# A minibinder for a large polyvalent protein associated domain

The target was a bacterial large polyvalent protein associated domain-containing protein, possibly represented here by one domain. Its site spanned strands, helices and loops, mixing hydrophobic side chains with charged, mostly acidic ones.

Target sequence: MWHELKISKVEKIEKCVAEYQIWMHTVLPYGKLKIKIYEDQDKTYTGITDVRVRRKFDGEFEGGVGYGKSIEEALEDTIGWFLQVVDMDYPIADYPDGLTENDIEYVGYSDF

Starting 76-residue minibinder: DYRKREIIRNRVRRLLPGVVSNAKIRLYNKDGKYAYVEPIVKKGKKLSDKNYDEIREIVREQVPDAKVEIEAVQEN

The two are predicted to dock like this:
Amino acid sequence: MWHELKISKVEKIEKCVAEYQIWMHTVLPYGKLKIKIYEDQDKTYTGITDVRVRRKFDGEFEGGVGYGKSIEEALEDTIGWFLQVVDMDYPIADYPDGLTENDIEYVGYSDF
Amino acid sequence: DYRKREIIRNRVRRLLPGVVSNAKIRLYNKDGKYAYVEPIVKKGKKLSDKNYDEIREIVREQVPDAKVEIEAVQEN
């Protein structure tokens, strides 16, 4: 239906089709991150996190992003990549208590 | 802008995991669409001409018709 809409001056239509709260107290200082899942007009799904992790190499922040052909696939992929971002700079061997407040940044609800 | 940058970064890392460890992305909309991509290249690795074309394609999926500048930086 909306997947076929072509409207002058509209370059892209996407729908936020799901929103999750994900609990990981062993990793995050406040224990929770949010993930929004977006469907595009080609029926592919992209997930993105509200939490960003400070990268060691330049001090800038990076969030999790995932993909799938379903809401569930995109959710799983997003969580997986987020945890990979964490593990790259904050491996459990060196950070047994997880990240601190200074290691993360939240993206505002309207921005992710 | 935030989602576009994170998506581009993520897709570059997934495409080139043996070559690139991360990337910086900057997007500009002044006087037309412009993207600056700074892949962080792993020690002893090099981006091929094909890799440059692939990165441009990834950027243009998010920012159609963007002028793309790619400047690789060697990881220590």

All structures and changes in binding came from prediction, not measurement. Each design was made from and compared with the incumbent, the best design so far.

## The first helix and neighboring strand

The predicted outcome of N10Y+K24F for engagement of the target was a loss. N10, on the binder's first helix, had hydrogen bonded to target Y67 and the V65 backbone, while K24, on its first strand, had formed salt bridges with target D58 and E60. The aromatic replacements added bulk and removed a complementary charge, but no reliable pose emerged to show which mattered.

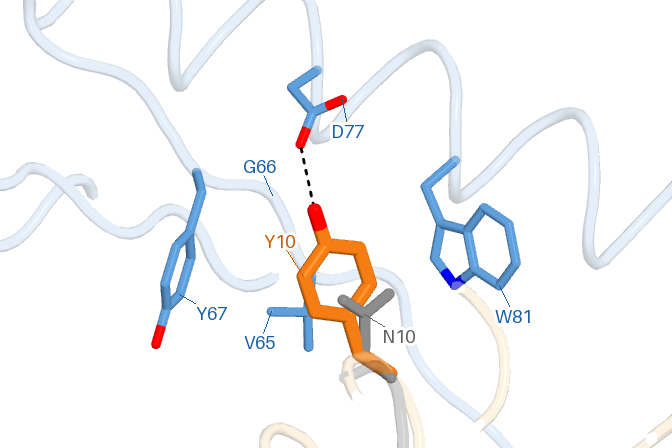
N10Y beside target V65, Y67 and W81, with the old side chain gray, the new one orange and target residues blue. Only one of the repeated predictions is pictured each time, with dashes for its possible hydrogen bonds; a bond that most other predictions lack is treated as absent in the text.

With R14F+A23V, the binder's predicted affinity fell sharply. Binder R14 had paired with target D77, hydrogen bonded to the V65 backbone and rested against Y67 and W81, whereas binder A23 had no lasting contact. The variant could not be placed with confidence, plausibly because phenylalanine cannot supply arginine's polar interactions.

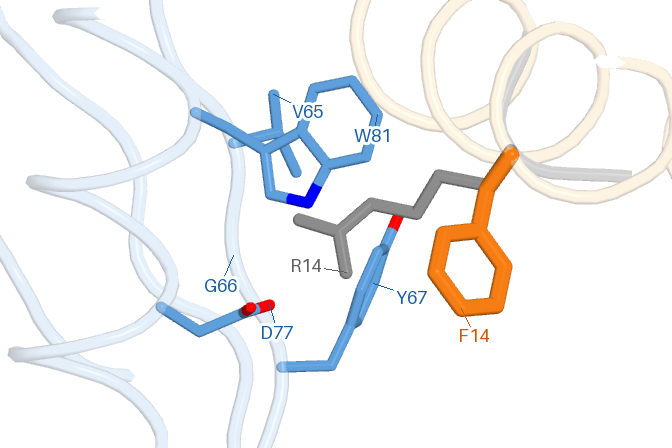
R14F overlaid on the incumbent's pose, near target V65, D77 and W81.

Upon K4E+I7T+R14Y, the complex was predicted to form far less readily. Binder K4 had no steady partner, but I7 had lain against target T46. The pose became uncertain, and both a more polar position 7 and the missing charge opposite target D77 may have contributed.

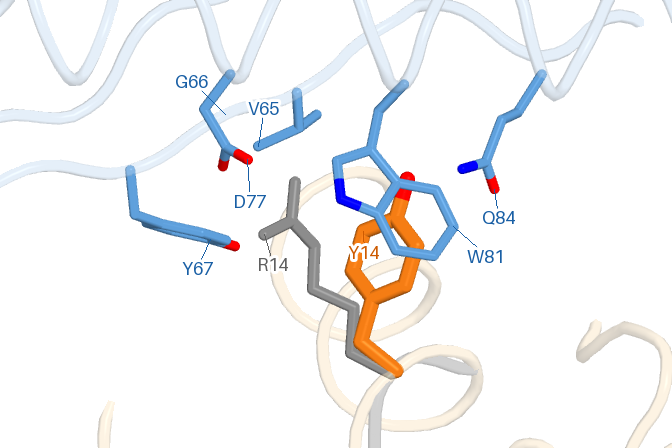
R14Y superimposed on the incumbent's pose, with target Y67, D77 and W81.

The I7D+R14K pair greatly weakened the modelled interaction and left no dependable pose. Lysine kept the charge at binder position 14 but lacked arginine's flat, hydrogen-bonding guanidinium group. Aspartate also put a charge where isoleucine had met target T46, so lysine could not be blamed alone.

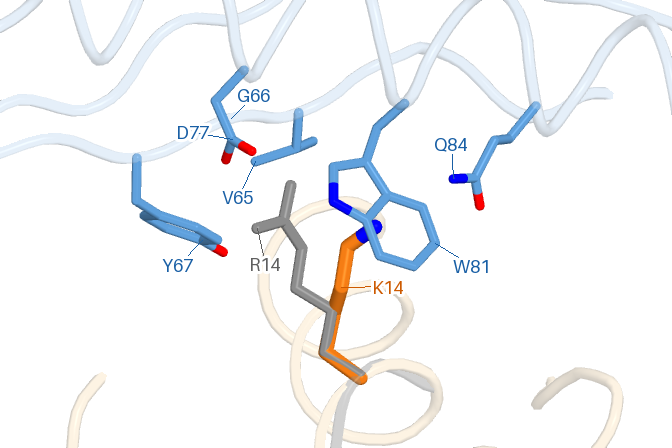
R14K laid onto the incumbent's pose, near target V65, D77 and W81.

The E6V+R14Y change badly hurt predicted binding. Binder E6 had hydrogen bonded to the backbone of target G63, which a valine side chain cannot do, and tyrosine again removed the charge facing target D77. Without a trustworthy pose, these explanations remained inferences.

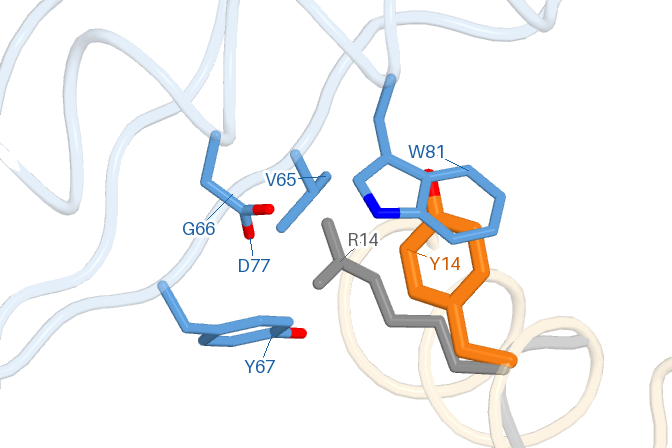
R14Y placed on the incumbent's pose, among target V65, Y67, D77 and W81.

Introducing N10T+R11K+S21Y increased predicted affinity, and this design became the incumbent. Binder T10 gave up asparagine's hydrogen bonds and nestled against target V65 and W81, a surface suited to its methyl group. Binder K11 retained the contact with target Y67. On the strand, where serine had no steady contact, binder Y21 met target F57 and hydrogen bonded to D89.

Binder R13 lost contact with target M88, as did binder R14 with target Y67. The new interactions presumably outweighed these losses, though no mutation could be credited separately.

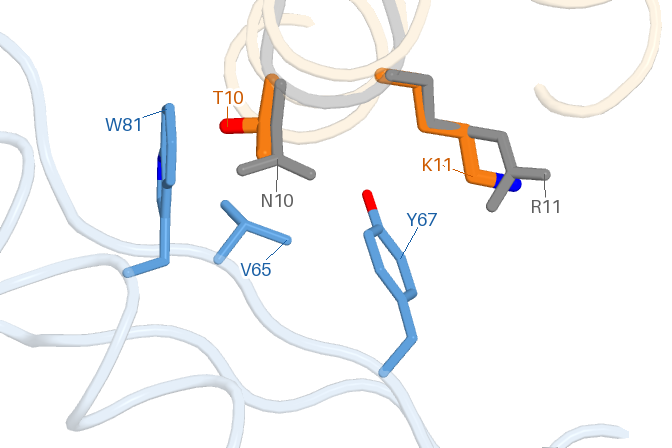
N10T and R11K beside target V65, Y67 and W81.

## The charged patch and the start of the helix

For R9S+R14Y+K24R, the predicted outcome was a large loss of engagement. Binder R9 had touched target E62 and hydrogen bonded to the F61 backbone, despite lying near the like-charged target R55, and binder K24 had touched target D58. No convincing pose remained. Any relief of repulsion was probably outweighed by losing the interactions of binder R9 and R14.

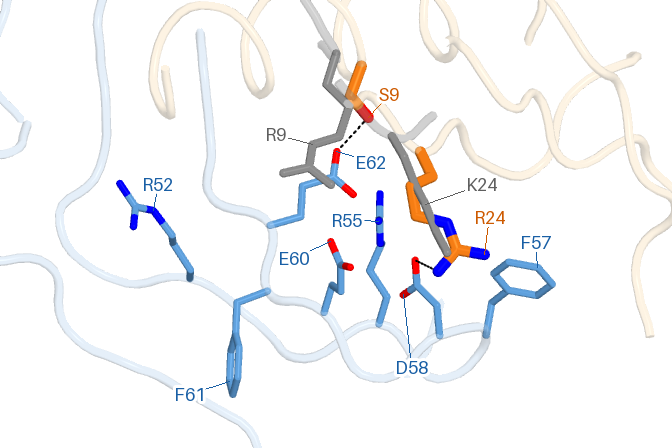
K24R and R9S near target R55, D58, E60, F61 and E62.

When the binder was modified through R3N+R13F+R26D, its computed affinity fell steeply. Binder N3 still reached target I48 and F112 but lost Y38 and the salt bridge to E14. Binder F13 lay against target W81 and M88 without arginine's bridge to E62, and binder D26 lost the bridge to target E60. Binder Y2 also left target I48. Stripping positive charge from opposite an acidic surface was the likely cost.

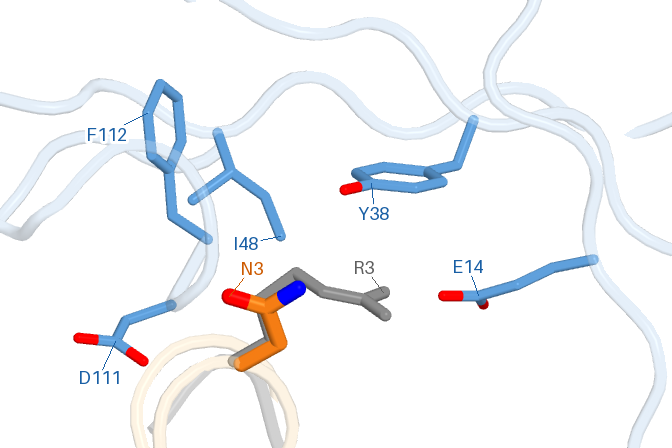
R3N with target E14, Y38, I48 and F112.

After Y2F+I7V, the complex was expected to form less readily. Binder F2 kept target R52 and V107 but no longer reached I48 or F112. The shorter binder V7 preserved its packing and backbone hydrogen bond with target Y67 but lost T46. Other contacts shifted, including binder N22's hydrogen bond from target E62 to D58, apparently without making up for the thinner packing.

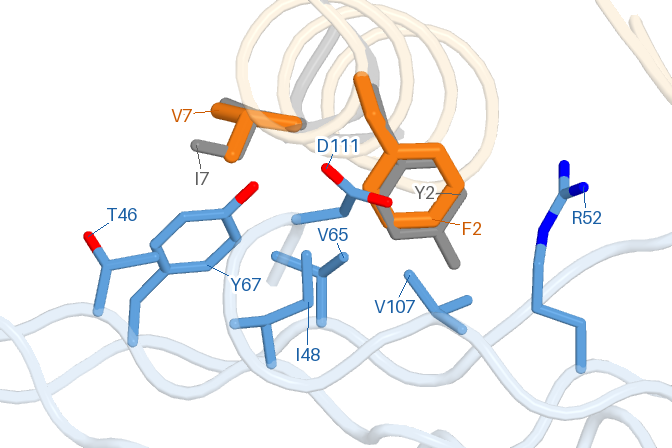
Y2F and I7V among target T46, I48, R52, Y67 and V107.

The main effect of R9H+R13P was a much weaker predicted interaction. It removed the binder arginines that had engaged target F61, E62 and W81, and the model could not settle on a pose. Proline lacks a backbone amide hydrogen and may also have distorted the binding helix.

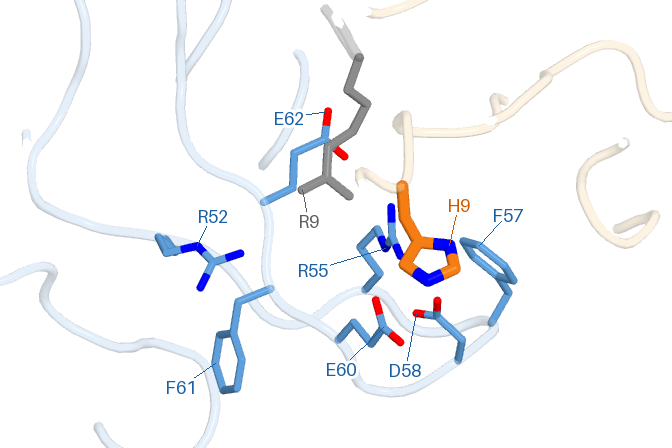
R9H overlaid on the incumbent's pose, near target R55, F61 and E62.

The R13D+Y21W change hurt predicted binding. Binder D13 still touched target W81, but set a negative charge beside target E62 where there had been a salt bridge. Binder W21 stayed against target F57 without tyrosine's hydrogen bond to D89, and binder N22 lost its bond to target E62. Retained packing seemed insufficient to cover the polar losses.

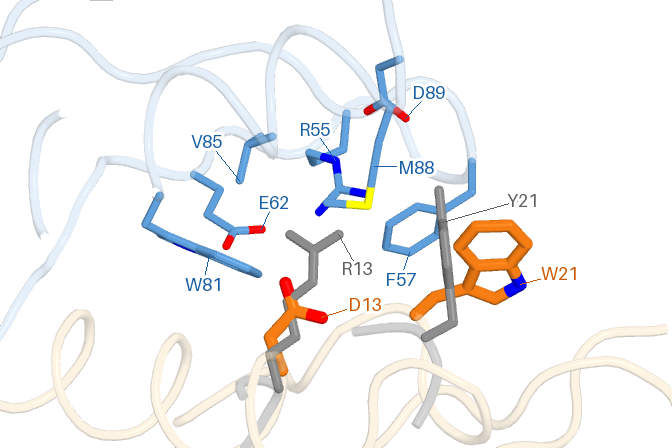
R13D and Y21W with target F57, E62, W81 and D89.

Introducing R3F+Y21V+K24T decreased modelled affinity. Binder F3 fitted against target Y38, I48, D111 and F112, but could not form a salt bridge with E14. On the strand, binder V21 lost target F57 and D89, while binder T24 only grazed target R55, D58 and E60. Both strand replacements were probably too short to engage that surface well.

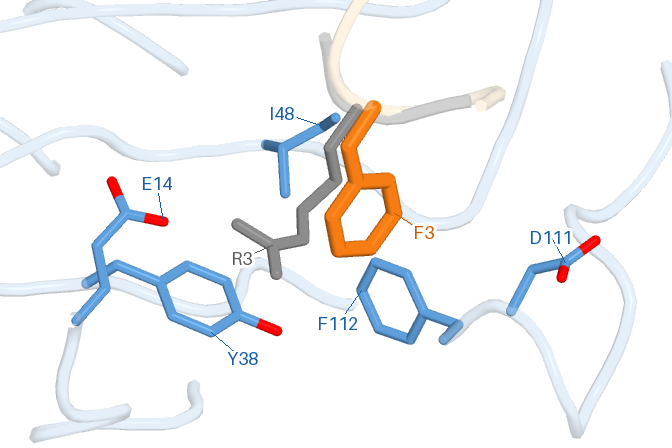
R3F beside target E14, Y38, I48, D111 and F112.

## The middle of the helix and its flanks

The outcome of T10S+R26K was a loss in predicted engagement. Lacking threonine's methyl group, binder S10 kept target V65 but not W81. Binder K26, though still positive, did not maintain the salt bridge to target E60, perhaps for lack of reach. Binder R13 regained target M88, evidently without compensating.

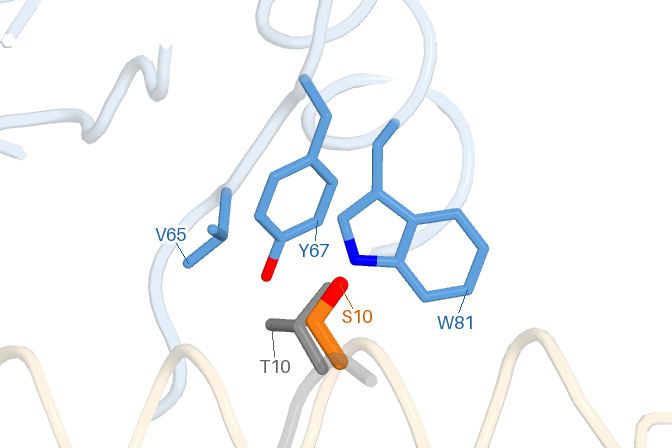
T10S near target V65, Y67 and W81.

With T10F+K24Y+Q62E, predicted affinity fell. Binder F10 spread across target V65, G66, Y67 and W81, binder Y24 touched target E60 instead of D58, and the binder's new E62, on its second helix, paired with target K12. However, binder K11 lost target Y67, and binder R14 lost its hydrogen bond to the target V65 backbone. The large ring at position 10 may have gained contacts at its neighbors' expense.

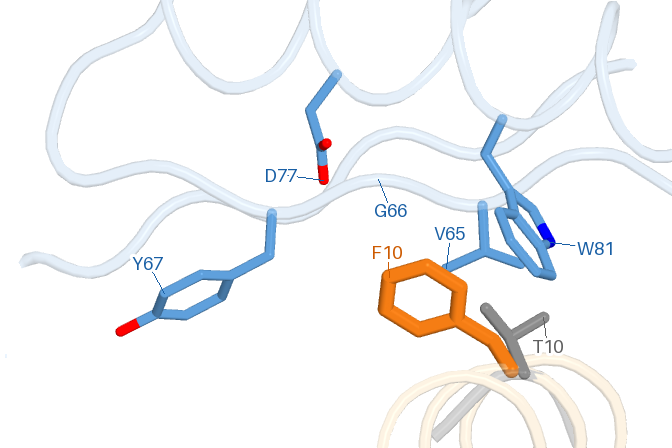
T10F with target V65, G66, Y67 and W81.

Upon R13K+N22Q, the complex was predicted to form more readily, and both mutations were carried into the new incumbent. Binder K13 kept the salt bridge to target E62, although it lost W81 and lay near the positive R55. Binder Q22 retained target F57 and the hydrogen bond to E62 but left R55.

These local contacts did not explain the gain. It may have arisen nearby, where binder K24 gained a salt bridge to target E60 and binder R9 was no longer close to target R55.

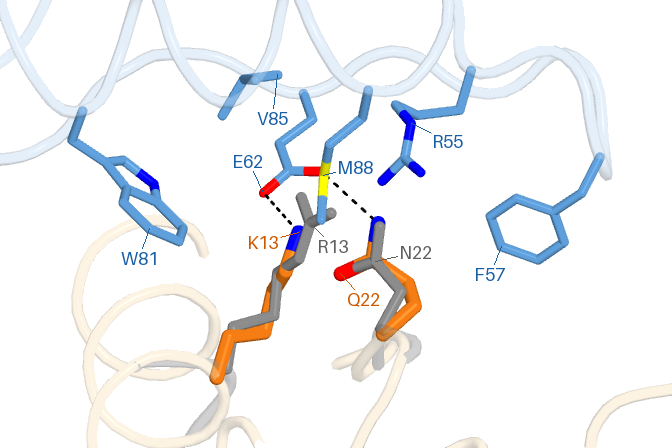
R13K and N22Q among target R55, F57, E62 and W81.

The E6H+K13Y pair severely weakened the computed interaction. Binder E6 had paired with target R52 and hydrogen bonded to the G63 backbone, while binder K13 had paired with target E62. Largely neutral rings would be poor substitutes for these complementary charges, and no reliable pose was found.

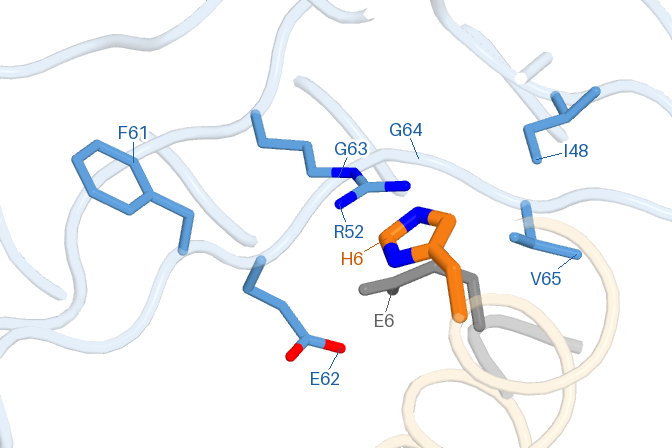
E6H near target I48, R52, G63 and V65.

The Y2I+T10I change was very harmful to predicted binding. Binder Y2 had rested against target I48, R52 and V107, whereas I2 merely brushed target R52, V107 and D111. Binder I10 added contacts with target E62 and G63, but binder Q22 lost its hydrogen bond to target E62 and binder K24 its bridges to target D58 and E60. The helix may have repacked at the strand's expense.

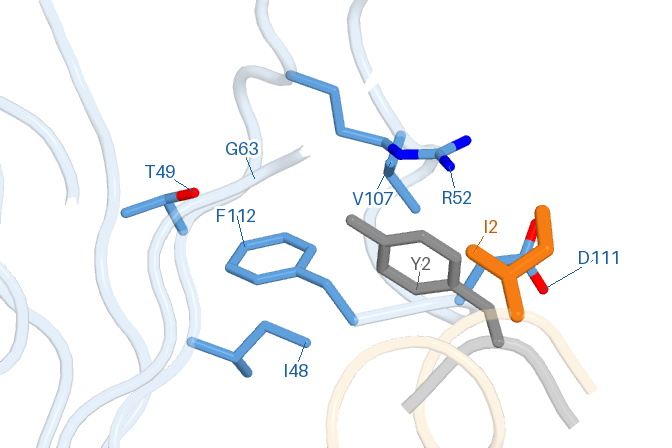
Y2I beside target I48, R52, V107 and D111.

## The whole interface

The best design carried N10T+R11K+R13K+S21Y+N22Q. It had a confidently modelled interface and was predicted to bind far better than the start.

Final sequence: DYRKREIIRTKVKRLLPGVVYQAKIRLYNKDGKYAYVEPIVKKGKKLSDKNYDEIREIVREQVPDAKVEIEAVQEN

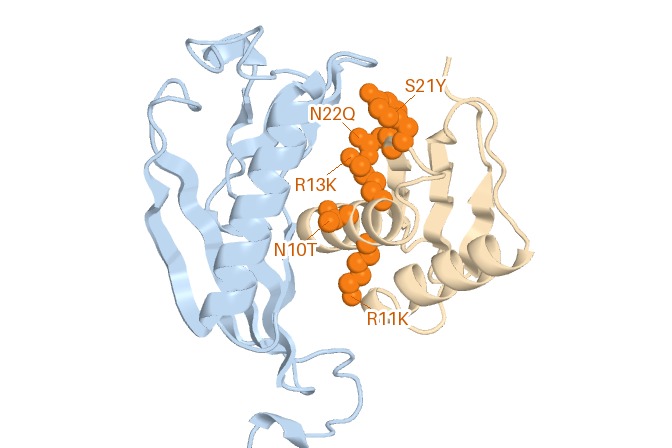
The final complex, with the target pale blue, the binder pale orange and side chains that differ from the start as orange spheres.

Because mutations always came in groups, preferences at single positions were inferences. The most consistent was for arginine at binder position 14, facing target D77, W81 and the V65 backbone: every design replacing it, even with lysine, was predicted to bind far worse. Along the same helix, the predictions favored Y2 and I7 for packing, R3 opposite target E14, E6 opposite target R52, and R9 at the target F61 backbone. They also favored a compact threonine at position 10 against target V65 and W81, and a positive residue at 13 for target E62.

On the binder's strand, the predictions favored Y21 and Q22 against target F57, with K24 and R26 toward the acidic stretch around target D58 and E60. They argued against trading salt bridges for aromatic bulk, placing acids opposite acids, shortening side chains that reached the target, putting large residues at position 10, or introducing proline into the binding helix.